# Redesigning a nanobody against a DUF3168 domain-containing protein

Target, a DUF3168 domain-containing protein from the Rhizobium/Agrobacterium group: MSAQVDYHKALYALMTGNAALMSLIDGVHDRVPEKPFKTKNAYVSFGSAVVVDDGADCIVSDIHTRQIDVWSRKVGSIECGRIVDAVKKAVHDKDITLDDGQTVHALVDLSRIILDADGLTWHGILQVTASIEDIG

Starting design, a 117-residue nanobody: QVQLVESGGGLVQAGGSLRLSCAASGIDFRVKKMAWYRQDPGKQRALVARINQFGRIKYDDSVKGRFTISRDNAKNTVHLQMNSLKPEDTAVYYCNAETALGRENYWGQGTQVTVSS

Co-folded model of the target and the binder:
Amino acid sequence: MSAQVDYHKALYALMTGNAALMSLIDGVHDRVPEKPFKTKNAYVSFGSAVVVDDGADCIVSDIHTRQIDVWSRKVGSIECGRIVDAVKKAVHDKDITLDDGQTVHALVDLSRIILDADGLTWHGILQVTASIEDIG
Amino acid sequence: QVQLVESGGGLVQAGGSLRLSCAASGIDFRVKKMAWYRQDPGKQRALVARINQFGRIKYDDSVKGRFTISRDNAKNTVHLQMNSLKPEDTAVYYCNAETALGRENYWGQGTQVTVSS
Repeated sequence: MSAQVDYHKALYALMTGNAALMSLIDGVHDRVPEKPFKTKNAYVSFGSAVVVDDGADCIVSDIHTRQIDVWSRKVGSIECGRIVDAVKKAVHDKDITLDDGQTVHALVDLSRIILDADGLTWHGILQVTASIEDIG
Repeated sequence: QVQLVESGGGLVQAGGSLRLSCAASGIDFRVKKMAWYRQDPGKQRALVARINQFGRIKYDDSVKGRFTISRDNAKNTVHLQMNSLKPEDTAVYYCNAETALGRENYWGQGTQVTVSS
């Protein structure tokens, strides 16, 4: 029940606790403020959260995938790529202890950069996946 | 360029064994869900066995106890050990790699397995 909230909190903490990432962006937001671009012209937000049954034999667990969005109005796609890489270094291949004491392993299984429809904002997309047991 | 290359198929007598292998290149193998599917003539591909990036395994009921899926992340390979083969195991077997949400989905060319009476 709270696994999705705990996973979100853990990813938030990994990113906000990473000095290299935080030096590149204006903030990490669950709810994006009205004017999120400040002096660094970049920020990170959370996108979709998808939970599907793992379907594994003998174990009841779910696969949690959380989208992390990088928004950059810096000079070009290279600077967005640096932020995407910093996010990946903060969250990829990390062991996370949830509030119930369960340790889960987070993997980034997709990352890509596209130019947003406004023609001005580079959009970095990461999907971060973990298998989380349903402890009832 | 992503490639999944299957090997190890062939003709075998009922009761025999085969070991299928799939070598992956051009992808980040260790973060992918890996699977073997089979396709019978005129039918949709059906899951045989899956091993996800977290080591969690699922088998189709018809192969439990006879087939074993495994992965080697150091060599970027996934294997299917097929024991106690039956004529109904005859099919084309495909290696599959995908992301958790299916945004990237890759298939090999398939390898024929034929089990004679």

The site on the target combines strand residues, including hydrophobic Val50, Ile63, Leu107 and Leu110, with an acidic loop bearing Asp54 and Asp57. The nanobody's CDR1 lies near target Asp93 and Leu107, CDR2 spans the acidic loop and neighbouring strands, and CDR3 reaches from Asp109 to Val50. Numbering is sequential along each chain and follows no antibody scheme.

Nothing here was tested in the laboratory: all structures and changes in binding are model predictions. Each step makes one or more replacements in the parent, the best design up to that point, and is compared with it.

## Step 1: Arg56→Asn

With Arg56→Asn in CDR2, predicted affinity rises. The arginine forms salt bridges with target Asp54 and Glu133 and lies against Asp54, Ala56 and Ile59. Asparagine gives up the salt bridges and the Ala56 contact, but still touches Ile59 and hydrogen-bonds to Asp54 and Ser131. A short polar side chain probably fits this spot better than a long, flexible cation. The variant becomes the parent.

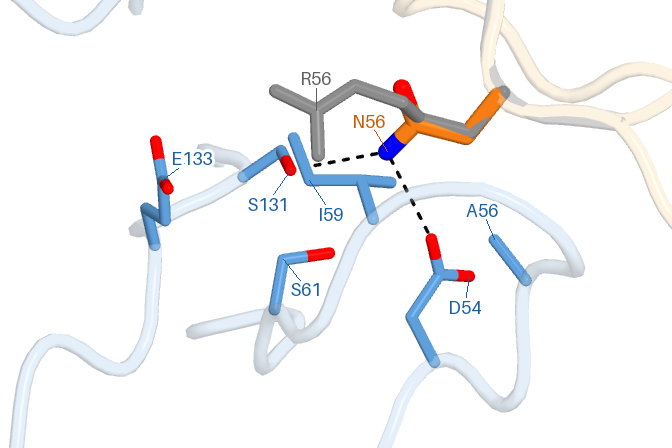
Arg56→Asn near target Asp54, Ile59, Ser131 and Glu133, with the old side chain gray, the new one orange and target residues blue. In every panel, a dashed line is a polar contact in that particular model; the discussion ignores those that don't recur across predictions.

## Step 2: Gln53→Tyr/Ile57→Tyr/Leu101→Phe/Glu104→Trp

The variant Gln53→Tyr/Ile57→Tyr/Leu101→Phe/Glu104→Trp ranks far worse. In the parent, Gln53 touches target Leu107, Ile57 bonds through its backbone to target Asp57, Leu101 meets target Val50 and Thr65, and Glu104 rests on target Leu110. The variant cannot be placed reliably, so its contacts are unknown. The added aromatic bulk may crowd the interface, but no single ring can be blamed. The parent stays.

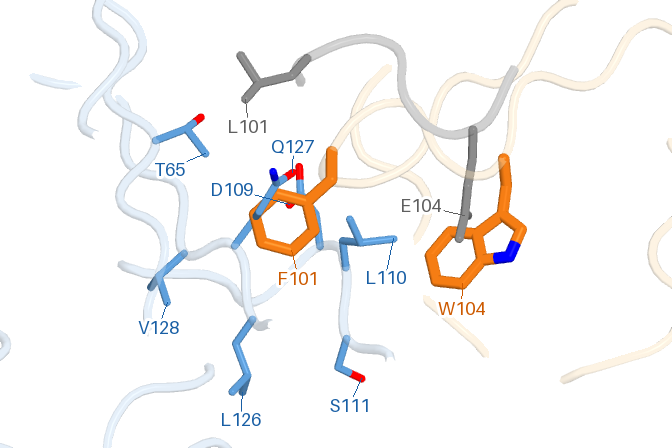
Leu101→Phe and Glu104→Trp near target Thr65, Leu110 and Gln127, with the variant laid onto the parent's pose.

## Step 3: Phe54→Trp/Ile57→Leu

Phe54→Trp/Ile57→Leu, both in CDR2, is expected to give a stronger binder. Binder Phe54 occupies a patch formed by target Ile63, Leu107, Thr129, Ala130 and Ser131. Tryptophan covers the same patch and adds a hydrogen bond to the backbone of target His105, as its ring NH allows. Leu57 preserves the backbone bond to target Asp57, while binder Glu104 loses touch with target Leu110. The new bond is a plausible source of the gain, although the replacements are not tested separately. Both are carried forward.

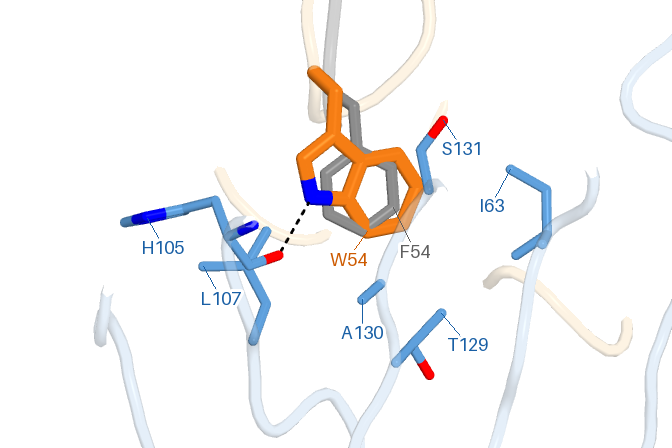
Phe54→Trp among target Ile63, His105, Leu107, Thr129, Ala130 and Ser131.

## Step 4: Val31→Tyr/Leu57→Phe

Predicted affinity falls sharply with Val31→Tyr/Leu57→Phe. In CDR1, Val31 sits against target Leu107 and Asp109; tyrosine keeps Leu107 but trades Asp109 for His92. Binder Phe57 retains the backbone bond and adds packing against target Asp57 and Cys58. These contacts do not clearly explain the loss, and both replacements are dropped.

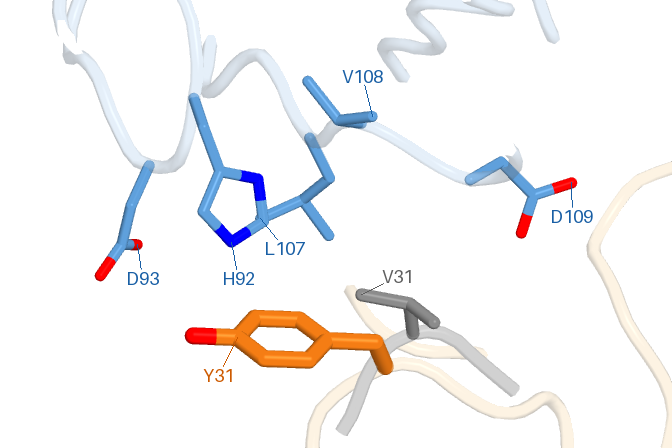
Val31→Tyr near target His92, Leu107 and Asp109.

## Step 5: Thr99→Asn

Thr99→Asn in CDR3 leaves the ranking essentially unchanged. Both small polar side chains only graze target Asp109, so the interface seems to gain or lose little. The parent keeps threonine.

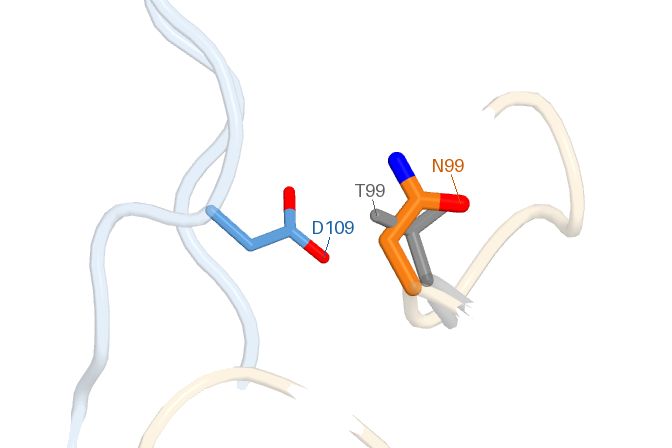
Thr99→Asn beside target Asp109.

## Step 6: Arg30→Gly/Leu57→Arg/Tyr59→Gln/Ala100→Phe

Combining Arg30→Gly/Leu57→Arg/Tyr59→Gln/Ala100→Phe gives a much weaker predicted binder. Glycine removes the salt bridge to target Asp93 and merely brushes Leu107. Binder Arg57 and Gln59 keep their backbone bonds to target Asp57. In CDR3, Ala100 touches target Thr129, whereas phenylalanine finds no lasting partner, and neighbouring Leu101 leaves target Val50 and Thr65. The ring may displace the loop, though the CDR1 loss could matter too. None is retained.

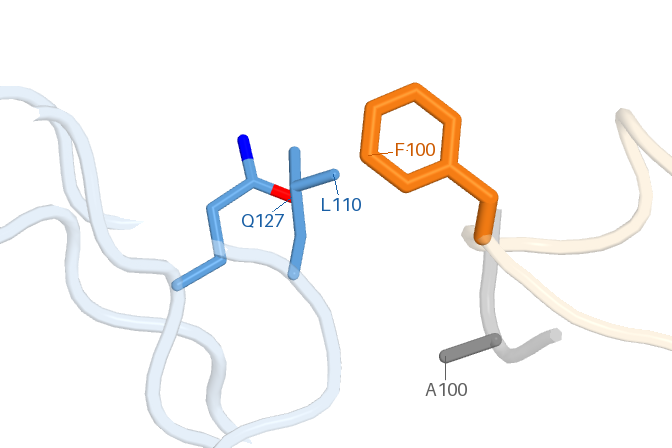
Ala100→Phe near target Leu110 and Gln127, with the parent laid onto the new pose.

## Step 7: Leu101→Phe

Leu101→Phe on its own ranks worse. The ring reaches the same target residues as leucine, Val50 and Thr65, but binder Ala100 loses its contact with target Thr129. This suggests that the spot is sensitive to shape, and that hydrophobicity alone is not enough. Leucine remains.

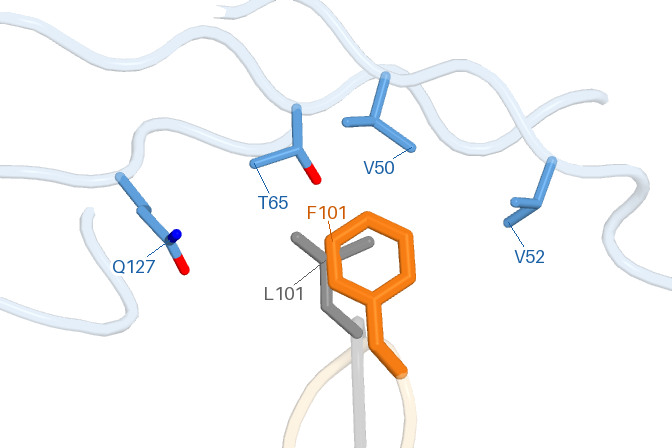
Leu101→Phe near target Val50, Val52, Thr65 and Gln127.

## Step 8: Arg50→Asn/Leu57→Pro/Lys58→Leu/Tyr59→Leu

The CDR2 variant Arg50→Asn/Leu57→Pro/Lys58→Leu/Tyr59→Leu is expected to bind much more weakly. Binder Arg50 holds target Asp54 by a salt bridge and a hydrogen bond to its backbone; asparagine makes no steady contact. Proline, which lacks a backbone NH, loses the bond to target Asp57, as does Leu59. Binder Asn56 also releases target Asp54 and Ser131. Leu58 sits closer against target Gly55 than lysine does, probably poor compensation for dismantling this polar network. The parent stands.

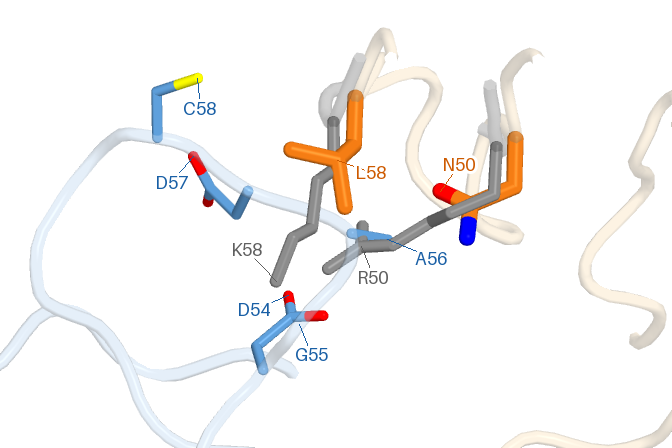
Lys58→Leu and Arg50→Asn beside the target loop from Asp54 to Cys58.

## Step 9: Arg30→Gln/Gln53→Phe/Trp54→Thr/Arg103→Ser

With Arg30→Gln/Gln53→Phe/Trp54→Thr/Arg103→Ser, the design ranks far worse and has no dependable binding pose. Serine removes a positive charge near target Arg112, which should be welcome. However, glutamine cannot form a salt bridge with target Asp93, Phe53 changes the side chain facing target Leu107, and threonine is too small to cover tryptophan's patch. Losing that ring is a likely contributor, though it is not isolated. The variant is discarded.

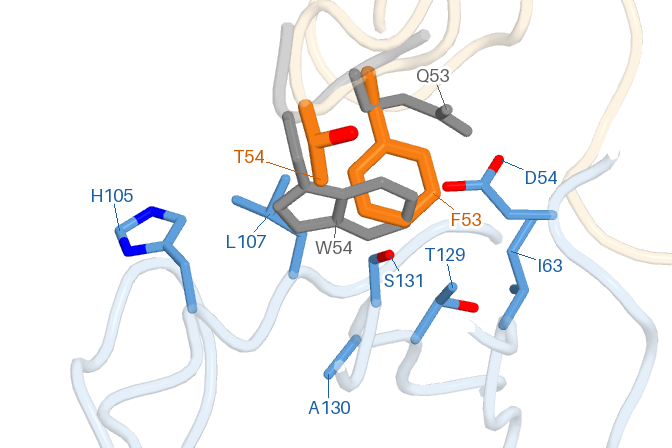
Trp54→Thr and Gln53→Phe near target Ile63, His105, Leu107 and Thr129.

## Step 10: Arg30→His/Lys32→Asn/Thr99→Asn/Arg103→Glu

Predicted affinity rises with Arg30→His/Lys32→Asn/Thr99→Asn/Arg103→Glu. Histidine stays against target Asp93, exchanging the salt bridge for a hydrogen bond. Binder position 32 makes no steady contact in either form. Asn99, neutral by itself in step 5, now settles against target Asp109.

In CDR3, Arg103 lies near the like charge of target Arg112. Glutamate instead rests on target Leu110 and hydrogen-bonds to Gln127, and binder Glu104 regains its own Leu110 contact. Relief of repulsion may help, but the credit belongs to the set, which becomes the parent.

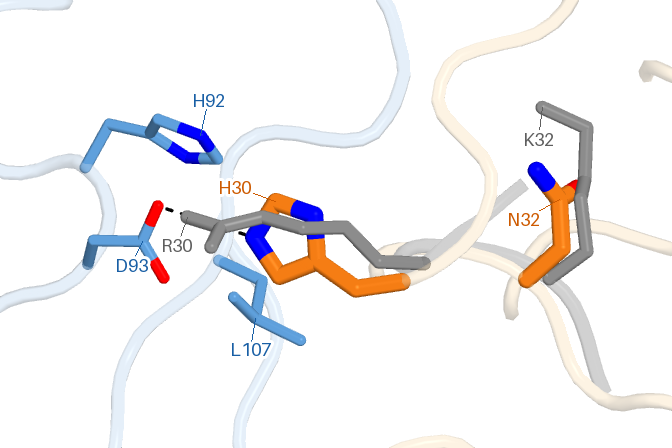
Arg30→His and Lys32→Asn, with target His92, Asp93 and Leu107.

## Step 11: His30→Lys/Asn99→Tyr

His30→Lys/Asn99→Tyr causes a steep fall in predicted affinity. Lysine restores a salt bridge to target Asp93 but loses histidine's packing. Tyrosine keeps the contact with target Asp109, bonds to its backbone and reaches Leu110. Meanwhile, binder Ala100 loses its backbone bond to Asp109 and its contact with target Thr129, and Leu101 leaves target Val50. The tyrosine may gain its contacts at its neighbours' expense. Neither replacement is kept.

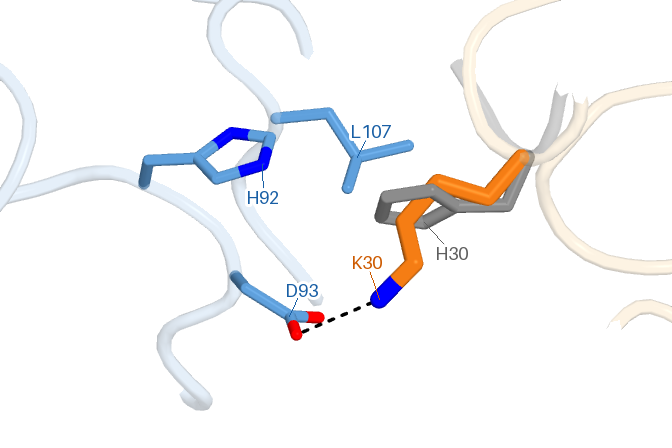
His30→Lys near target His92, Asp93 and Leu107.

## Step 12: His30→Gln/Leu101→Pro

A far worse ranking follows His30→Gln/Leu101→Pro, and the model cannot settle on a pose. Glutamine replaces the ring that meets target Asp93. Proline removes the side chain reaching target Val50 and Thr65, and constrains the CDR3 backbone. Either could be responsible, and the parent is unchanged.

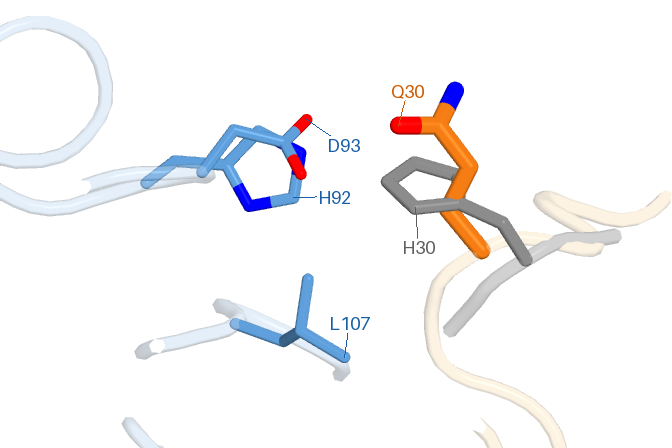
His30→Gln near target His92, Asp93 and Leu107, with the variant laid onto the parent's pose.

## Step 13: Tyr59→Trp/Leu101→Ile

Tyr59→Trp/Leu101→Ile is expected to be a much weaker binder. Trp59 keeps the backbone bond to target Asp57 and also leans against it. Isoleucine retains target Thr65 but exchanges Val50 for Leu110 and Gln127, and both it and Asn99 gain hydrogen bonds to target Asp109. Binder Val31 loses Asp109, and Glu104 loses Leu110. Isoleucine's branching nearer the backbone may reseat CDR3, although the contacts alone do not explain so large a drop. The parent is retained.

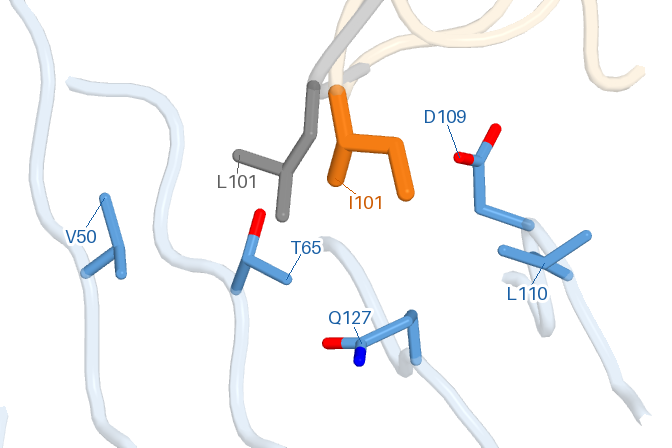
Leu101→Ile among target Val50, Thr65, Asp109, Leu110 and Gln127.

## Step 14: His30→Asp

Predicted affinity falls with His30→Asp. Histidine's hydrogen bond and packing with target Asp93 disappear, and aspartate only skims Leu107. Binder Val31 and Glu104 also lose their contacts with target Leu107 and Leu110, respectively. Repulsion between the two aspartates is a reasonable inference. Histidine stays.

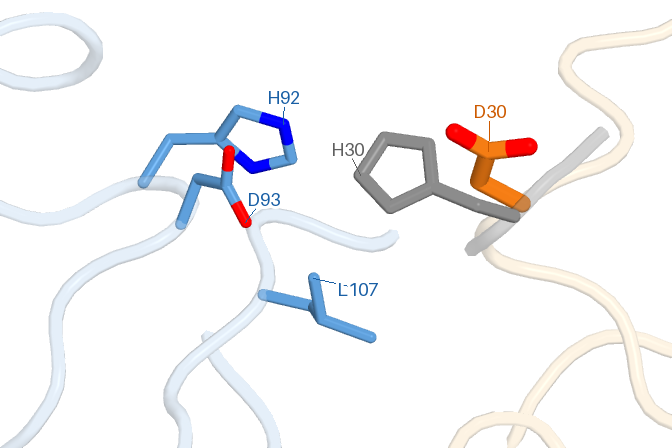
His30→Asp near target His92, Asp93 and Leu107.

## Step 15: Asp28→Trp/Leu57→Ser

The pair Asp28→Trp/Leu57→Ser ranks far worse. In CDR1, tryptophan lies against target His92, which aspartate hardly reaches, while Ser57 keeps the backbone bond to target Asp57. Binder Lys58 gains contact with that aspartate, and Glu103 forms a salt bridge with target Arg112. However, His30 lets go of target Asp93, and Asn56 loses its bond to target Ser131. These losses may outweigh the gains, and neither replacement is adopted.

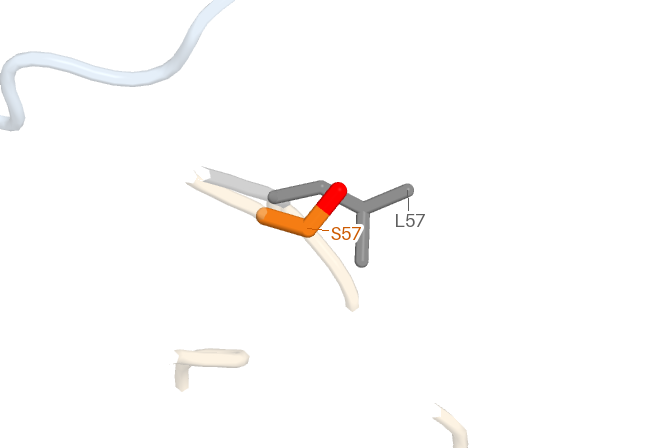
Leu57→Ser, with no target residue close enough to be drawn.

## The final design

The best design comes from step 10 and carries Arg30→His/Lys32→Asn/Phe54→Trp/Arg56→Asn/Ile57→Leu/Thr99→Asn/Arg103→Glu. It ranks far better than the start, and its interface is predicted with confidence.

Final sequence: QVQLVESGGGLVQAGGSLRLSCAASGIDFHVNKMAWYRQDPGKQRALVARINQWGNLKYDDSVKGRFTISRDNAKNTVHLQMNSLKPEDTAVYYCNAENALGEENYWGQGTQVTVSS

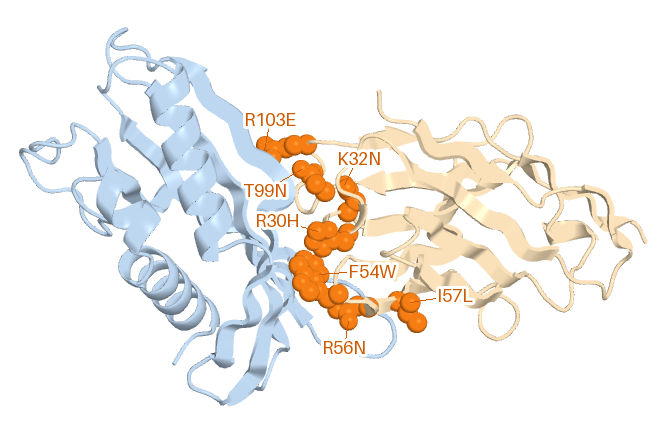
The final complex, with the target pale blue, the binder pale orange and side chains that differ from the start as orange spheres.

## What this target wants

In CDR2, the predictions favor a large aromatic at binder position 54, with tryptophan covering the patch around target Ile63 and Leu107 and bonding to the His105 backbone. Target Asp54 is held by binder Arg50, Asn52 and a short polar Asn56. Target Asp57 takes backbone bonds from binder positions 57 and 59 and a salt bridge from framework Lys64. Keeping those backbone bonds does not guarantee a good ranking.

In CDR1, the favored arrangement is a hydrogen-bonding histidine at position 30 facing target Asp93, and a compact valine at 31 against target Leu107 and Asp109. In CDR3, it is a small polar residue at 99, alanine at 100, leucine at 101 against target Val50 and Thr65, and glutamate at 103 beside target Leu110 and Gln127.

The predictions argue against aspartate at binder position 30 and phenylalanine at 101, each tested alone. Proline at 57 or 101, a small residue at 54, and aromatics at 31, 99 or 100 also deserve caution, though they appear only in combinations. Here, new contacts tend not to pay when they come at the cost of established ones.